Student: The target is the head-tail joining protein from Xanthobacter: MDAYSAGVDLYFEDPHLGRSALYRAGGVGSGLTVTVVETRSDAEASYGQARVVAETGVFDLRVSEVSAPAEGDTLTFKGRTYVVTGAPVMNAARDVWTLTTRPS

The starting antibody Fv is: VH: QVQLVQSGAEVKKPGSSVKVSCKASGGTIRNLMLGWVRQAPGQGLEWVGSVFPEAEDRNYARKFQGRVTITADKSSNIAYMELTSLRFEDTAVYYCARLMEIPVNGYIYEFKDAFDVWGQGTTVTVSS VL: QSALTQPPSASGSPGQSVTISCTGTYNDVGKFNHVSWYQQHAGKVPKLMIFEVSKRPSGVPDRFSGSKSGNTASLTVSGLQAEDEADYYCSSSEGSNTDIVFGGGTKLTVL

A model of the two together, with the target as the first chain:
């Protein structure tokens, strides 16, 4: 087990962070199982500033699970379906995508 | 090997509700995508809706939206389909069925739009 | 209510080939490879015969084959046998959403 593989897998496989979701390219078909980490960035900050962005979801997922995420793809997480709304952002290590989404 | 066993036949009056159960064995329903397909007497197959319990993903055919609720109880390993405001044309055999899953790698599964395991069916008769 | 059109019946003699069509739109048949075929004997539950247009599940004989051209998918049963007498249904996903739709069914008679 190398250090990079152990590091990213520890993040996604932490039961307090990682959770199963269903990913659909273009929002079509029955989908692909993935593990995502929901980040609490804009929703928590907006809540404290009286400007609410409660409908934005930010999710991390591994490049090894979805190699080319795109705007218009969908993710069902904890019973809500989200649409990828912008260009996915890859981290410096090139092993994690960050997706900005909105409820569909 | 996953098997699906459904609850017994129901006779219901128009305007009432029915709740059909589907118990899985040989696997846990949290990891299955389960669909409900019905067949009226002498008629063809009709998709009602599907659930993937792990992600709480639920999809319903447009003609049933507002009347159908599909749920799963992970602790009992039972999925349910509840249909309300029953009409005479809801008389049918209701099947639960698993969507085929194909491993993509060691941790990722892709669901196909294909039902490869079927329950025995539950006859629901709507009669006054 | 079906979005997919199948002939209501088809027939053939033992040993012959029969092809059953399933016609939809670009968005439900043509664009993606989501077509499946089911066999249903009278009084029995459906059985998956073909998925992803042309793939056979384990245990399905290779005399069952599937294809598509444009917006029409086809199931071909070669070497027709008496036990092939059944109803056959196609299905696919609607390409603009997650719904699954079935064809109206084809009763195959072995003469």
């Amino acid at each position: 087990m190398d250090a990079y593989s152990a590091g990213v897998d520890l993040y996604f496989e932490d039961p307090h962070l990682g959770r199963s979701a269903l990913y659909r390219a273009g929002g079509v078909g029955s989908g692909l199982t993935v593990t995502v980490v929901e980040t609490r960035s804009d929703a928590e900050a907006s809540y404290g500033q009286a400007r609410v962005v409660a409908e934005t979801g930010v999710f991390d997922l591994r490049v090894s699970e979805v190699s080319a995420p795109a705007e218009g793809d969908t993710l069902t997480f904890k019973g809500r379906t989200y649409v990828v709304t912008g260009a996915p952002v890859m981290n410096a290590a090139r092993d994690v995508w960050t997706l900005t989404t909105r409820p569909s | 090997q996953v098997q699906l066993v459904q609850s017994g036949a129901e006779v219901k009056k128009p305007g009432s509700s029915v709740k059909v159960s589907c118990k899985a064995s040989g696997g846990t329903i949290r990891n299955l995508m389960l669909g409900w397909v019905r067949q009226a007497p002498g008629q063809g197959l009709e998709w009602v809706g599907s659930v993937f319990p792990e992600a709480e993903d639920r999809n319903y055919a447009r003609k049933f939206q507002g009347r159908v609720t599909i749920t799963a109880d992970k602790s009992s390993n039972i999925a349910y389909m509840e249909l309300t405001s029953l009409r005479f044309e809801d008389t049918a055999v209701y099947y639960c069925a698993r969507l085929m899953e194909i491993p993509v790698n060691g941790y990722i599964y892709e669901f196909k739009d294909a039902f490869d395991v079927w329950g025995q069916g539950t006859t629901v008769t709507v009669s006054s | 209510q079906s979005a997919l059109t199948q002939p209501p019946s088809a027939s053939g003699s033992p040993g012959q080939s029969v092809t059953i069509s399933c016609t939809g739109t670009y968005n439900d048949v043509g664009k993606f490879n989501h077509v499946s075929w089911y066999q249903q004997h009278a009084g029995k539950v459906p059985k998956l015969m073909i998925f992803e247009v042309s793939k056979r599940p384990s245990g399905v004989p290779d005399r069952f084959s599937g294809s598509k051209s444009g917006n029409t998918a086809s199931l071909t049963v070669s070497g027709l046998q008496a036990e092939d007498e059944a109803d056959y249904y196609c299905s696919s996903s609607e390409g603009s959403n997650t719904d699954i739709v079935f064809g109206g069914g084809t009763k195959l008679t072995v003469l």

Tutor: The structures and binding effects, however plausible, are predictions rather than measurements.

Student: Numbering each chain sequentially, the first round is heavy-chain N59->T/F111->Y. N59 grazes target R24, while F111 rests against target L22, S30 and T33 and shares a backbone hydrogen bond with G31. Is the variant predicted to bind more strongly?

Tutor: No, it is predicted to be weaker. Both replacements keep those contacts, so the cause is unclear. The starting design remains the incumbent.

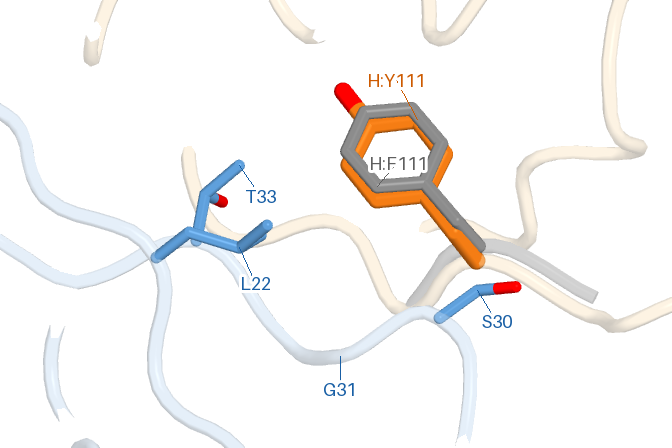
Heavy-chain F111->Y, with the old side chain gray, the new one orange, and target L22, S30, G31 and T33 blue. Throughout, dashed lines are the polar contacts of just the one model drawn; only those that persist from model to model count as bonds in the text.

Student: Heavy-chain A55 touches target A21 and bonds to G79's backbone; heavy-chain E110 lies against target L32. If I introduce A55->V/E110->R, does predicted binding go down?

Tutor: Yes, it drops sharply, and no reliable pose emerges. Added bulk or the charge reversal could be responsible.

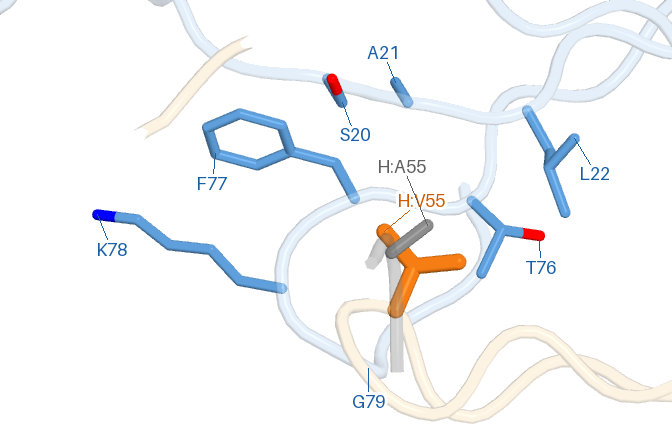
Heavy-chain A55->V beside target S20, A21, T76 and G79.

Student: Heavy-chain D57 forms a salt bridge with target R24, hydrogen-bonds to T76 and touches L22; heavy-chain K112 brushes target S30. Would D57->E/K112->R be expected to bind less well?

Tutor: Yes, far less well, with no dependable pose. Both charges are preserved, which suggests that side-chain length or shape matters. Glutamate may overreach the spot aspartate fits.

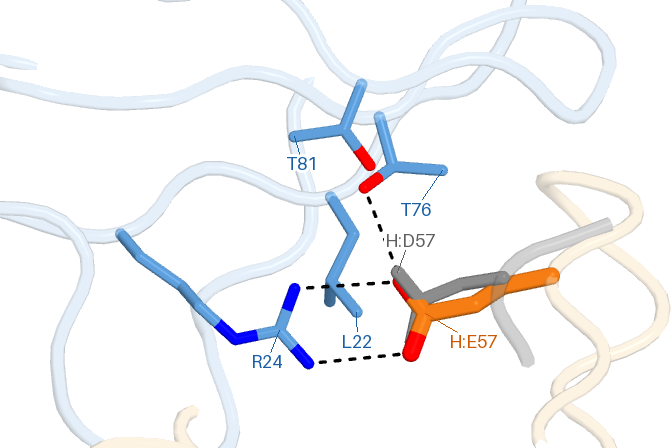
Heavy-chain D57->E with target L22, R24 and T76.

Student: Is heavy-chain E110->K/light-chain G95->S modelled as stronger? The glutamate contacts target L32, and the glycine skims target V28.

Tutor: No, as weaker. The lysine only grazes target G31 and L32, and the serine still skims V28. Heavy-chain D113 loses its bond to the target S30 backbone, and light-chain F32 leaves target V28. Positive charge at heavy-chain 110 may unsettle these loops, though neither round isolates it.

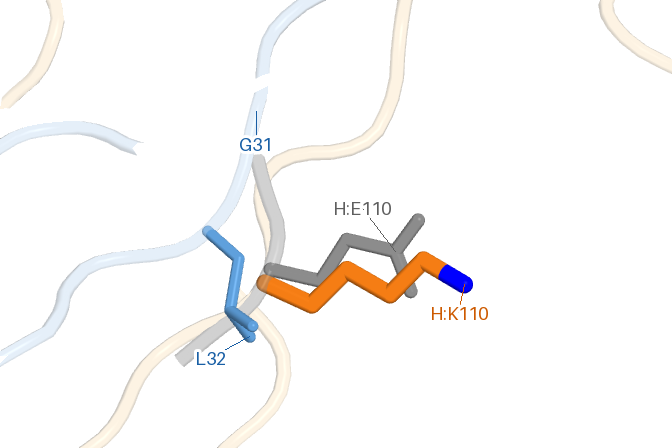
Heavy-chain E110->K near target G31 and L32.

Student: Heavy-chain E56 leans on target K78, and heavy-chain F111 on target L22, S30 and T33. With E56->N/F111->Y, does computed binding fall?

Tutor: Yes, steeply, leaving the pose uncertain. Removing an acid near lysine may hurt, and tyrosine's hydroxyl may suit this patch poorly.

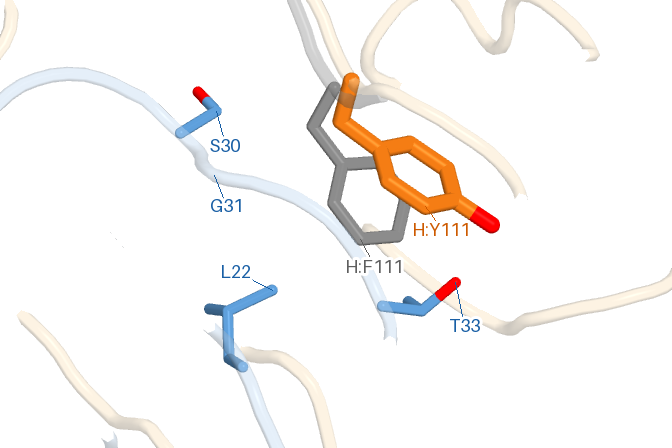
Heavy-chain F111->Y against target L22, S30, G31 and T33.

Student: Heavy-chain F52 covers target L22 and T33, and heavy-chain E56 meets target K78. Would F52->D/E56->R bind less well in the predictions?

Tutor: Yes, much less well, without a convincing pose. Plausibly, aspartate cannot replace a ring against leucine, and arginine repels the nearby lysine.

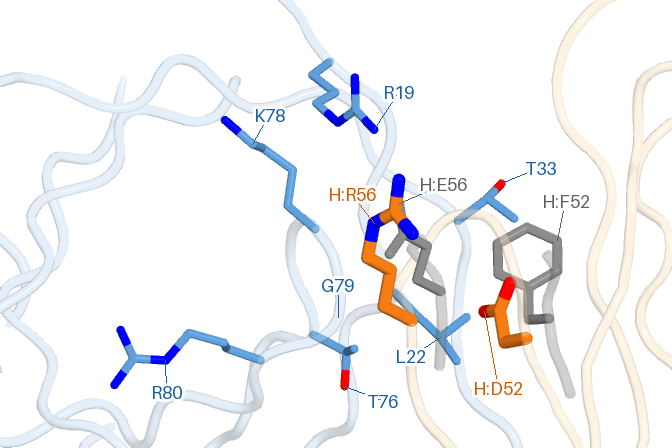
Heavy-chain F52->D/E56->R laid onto the earlier design's pose, with target L22, T33 and K78.

Student: Light-chain K31 has no consistent target contact, while light-chain T98 sits against target R24. Is K31->R/T98->G a stronger predicted binder?

Tutor: Yes, stronger, and it becomes the incumbent. The glycine only brushes target R24 and G29, but light-chain N97 gains backbone hydrogen bonds with target G27 and G29. Glycine probably lets CDR-L3 settle against that loop, although the arginine may contribute.

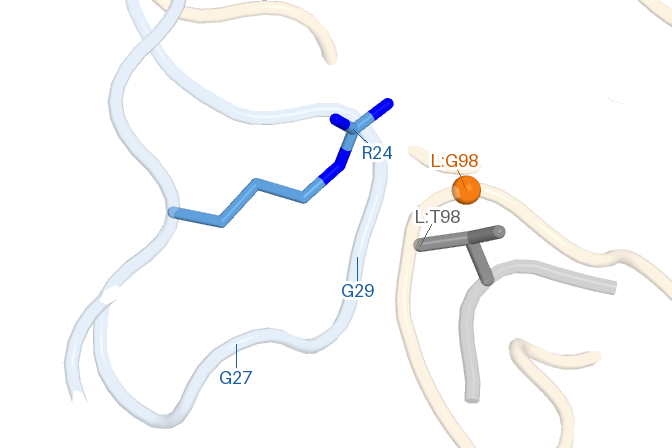
Light-chain T98->G near target R24, G27 and G29.

Student: Heavy-chain F52 and F111 both contact target L22 and T33. If I introduce F52->E/F111->T, does modelled binding go down?

Tutor: Yes, it drops a long way, and no pose is trustworthy. Replacing both rings with polar groups likely strips the hydrophobic cover from target L22.

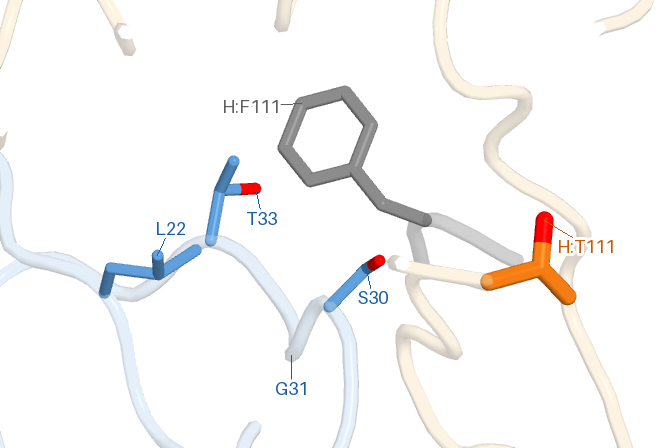
Heavy-chain F111->T laid onto the earlier design's pose, with target L22, S30, G31 and T33.

Student: Heavy-chain I108 touches target L32 and E65, and heavy-chain Y109 hydrogen-bonds through its backbone to target T33. Would I108->V/Y109->I be expected to bind less well than the incumbent?

Tutor: No, it is expected to bind better, so both substitutions carry forward. The contacts are unchanged and don't explain the gain. Perhaps two beta-branched residues favor the extended backbone that pairs with the target strand.

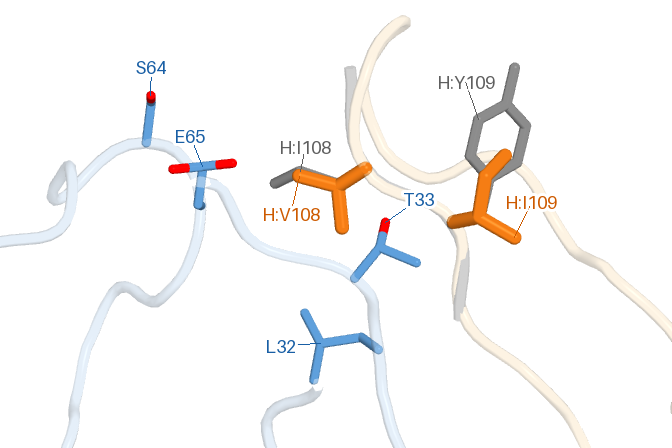
Heavy-chain I108->V/Y109->I alongside target L32, T33, S64 and E65.

Student: Is heavy-chain F111->I/light-chain N97->E predicted to be stronger? The phenylalanine covers target L22, S30 and T33; the asparagine's backbone pairs with target G27 and G29.

Tutor: No, far weaker. Isoleucine misses target L22. Glutamate trades those backbone bonds for a salt bridge to target R24 and a hydrogen bond to T74. Heavy-chain E56 also gains a salt bridge to target R19, and light-chain G98 a backbone bond to target G29. Apparently these additions cannot repay the losses.

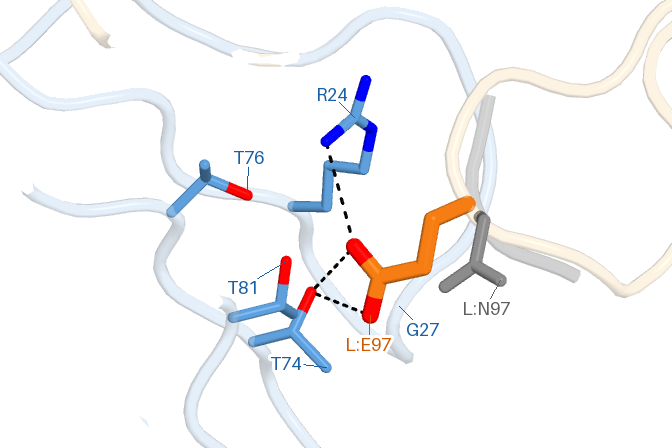
Light-chain N97->E with target R24, G27 and T74.

Student: Heavy-chain A55 contacts target A21 and G79, and light-chain N97 bonds to target G27 and G29. With A55->V/N97->G, does predicted binding go down?

Tutor: No, it goes up, giving a new incumbent. Both keep their backbone bonds, and valine adds packing against target S20 and T76, though heavy-chain E56 leaves target K78. Valine may fill spare room while glycine eases the turn. This casts suspicion on heavy-chain E110->R in round two, although the background differs.

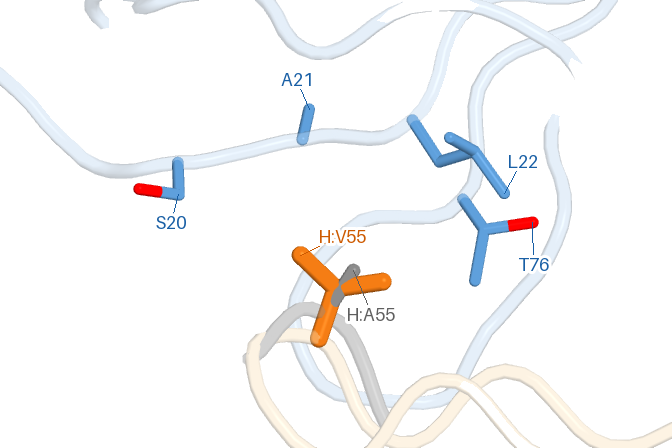
Heavy-chain A55->V beside target S20, A21, L22 and T76.

Student: Heavy-chain V55 now touches target S20, A21, T76 and G79. Heavy-chain D113 meets target G29 and bonds to S30's backbone and side chain. Would V55->Q/D113->T be modelled as binding less well?

Tutor: Yes, far less well. Glutamine hydrogen-bonds to target S20 but loses T76 and G79, and heavy-chain E54 comes off target S20. Threonine keeps only the bond to target S30's side chain. Losing both anchors to the target backbone is the likely cost.

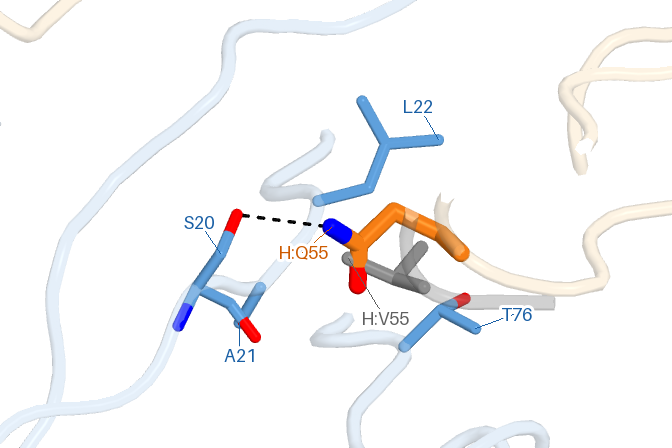
Heavy-chain V55->Q among target S20, A21, L22 and T76.

Student: Heavy-chain V108 contacts target L32 and E65; light-chain H34 grazes target V28 and G29. Is V108->I/H34->D computed to be stronger?

Tutor: No, weaker. Isoleucine keeps the same partners, while aspartate makes no lasting contact. Either the extra bulk or replacing histidine with an acid could account for it.

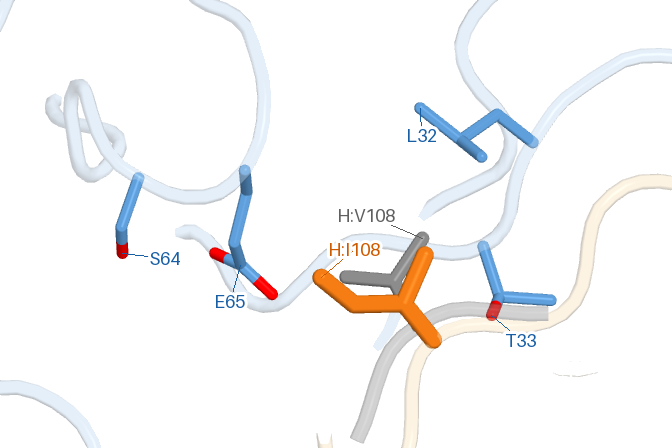
Heavy-chain V108->I near target L32 and E65.

Student: Heavy-chain I109 bonds through its backbone to target T33, and light-chain F32 rests on target V28. If I introduce I109->A/F32->G, does predicted binding fall?

Tutor: Yes, it drops. Alanine keeps the bonds, but glycine loses target V28, and heavy-chain D113 slips off target G29. The missing ring may matter, as may a less extended heavy-chain loop.

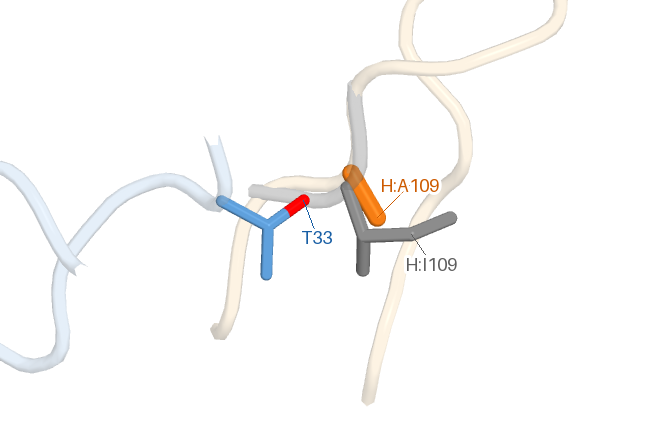
Heavy-chain I109->A beside target T33.

Student: Heavy-chain D57 engages target L22, R24 and T76, and heavy-chain F111 covers target L22, S30 and T33. Would D57->Q/F111->S be expected to bind less well?

Tutor: Yes, much less well. Glutamine hydrogen-bonds to target R24 and T76 without the salt bridge, and serine loses target T33. Neither reaches target L22, though heavy-chain V55 now does. Heavy-chain F52 and I109 also lose contacts with target T33. Both charge and ring probably matter.

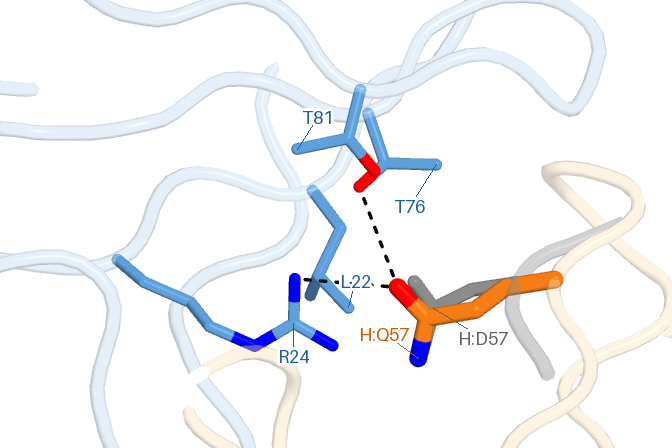
Heavy-chain D57->Q with target L22, R24 and T76.

Student: Heavy-chain M33 lies against target L22 and S30, and heavy-chain V108 against target L32 and E65. Is M33->R/V108->I a stronger predicted binder?

Tutor: No, far weaker. Isoleucine keeps its partners. Arginine bonds to target S30's backbone but loses L22 and approaches the like-charged R24. Despite new bonds elsewhere, heavy-chain D57 loses its bond to target T76, and light-chain G97 its bond to target G29. Repulsion is a plausible cause, though isoleucine may share the blame.

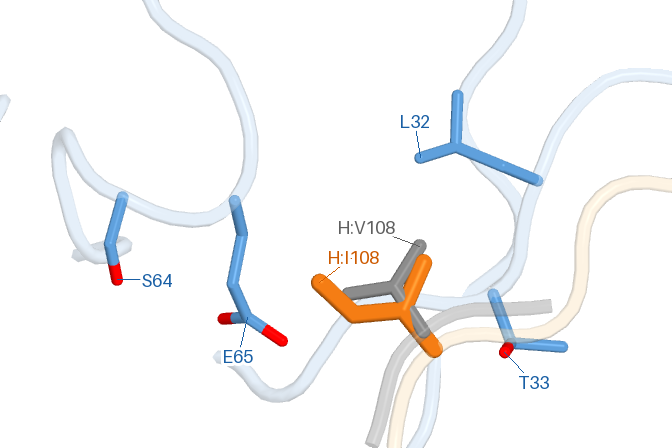
Heavy-chain V108->I with target L32, T33, S64 and E65.

Student: Which design comes out best overall?

Tutor: The incumbent from round eleven, predicted to bind far better than the start. It carries heavy-chain A55->V/I108->V/Y109->I and light-chain K31->R/N97->G/T98->G: VH: QVQLVQSGAEVKKPGSSVKVSCKASGGTIRNLMLGWVRQAPGQGLEWVGSVFPEVEDRNYARKFQGRVTITADKSSNIAYMELTSLRFEDTAVYYCARLMEIPVNGYVIEFKDAFDVWGQGTTVTVSS VL: QSALTQPPSASGSPGQSVTISCTGTYNDVGRFNHVSWYQQHAGKVPKLMIFEVSKRPSGVPDRFSGSKSGNTASLTVSGLQAEDEADYYCSSSEGSGGDIVFGGGTKLTVL

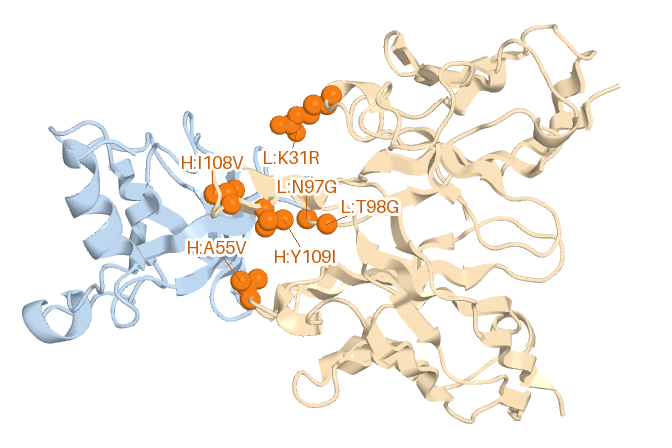
The final complex, with the target pale blue, the binder pale orange and side chains that differ from the start as orange spheres.

Student: What does this target want from a binder?

Tutor: The substitutions come in pairs, so individual preferences are inferences. The predictions favor hydrophobic cover over target L22 from heavy-chain M33, F52 and F111, with compact valine at heavy-chain 55 and a ring at light-chain 32 against target V28. They favor short acids at heavy-chain 57, facing target R24 and T76, and at heavy-chain 113, facing target S30.

They also favor backbone pairing: glycines at light-chain 97 and 98 beside target G27 and G29, and valine and isoleucine at heavy-chain 108 and 109 along target L32 and T33. They disfavor positive charge at heavy-chain 33 or 110, acids at heavy-chain 52, every tried replacement of heavy-chain F111, and trading packing or backbone bonds for new polar side-chain contacts.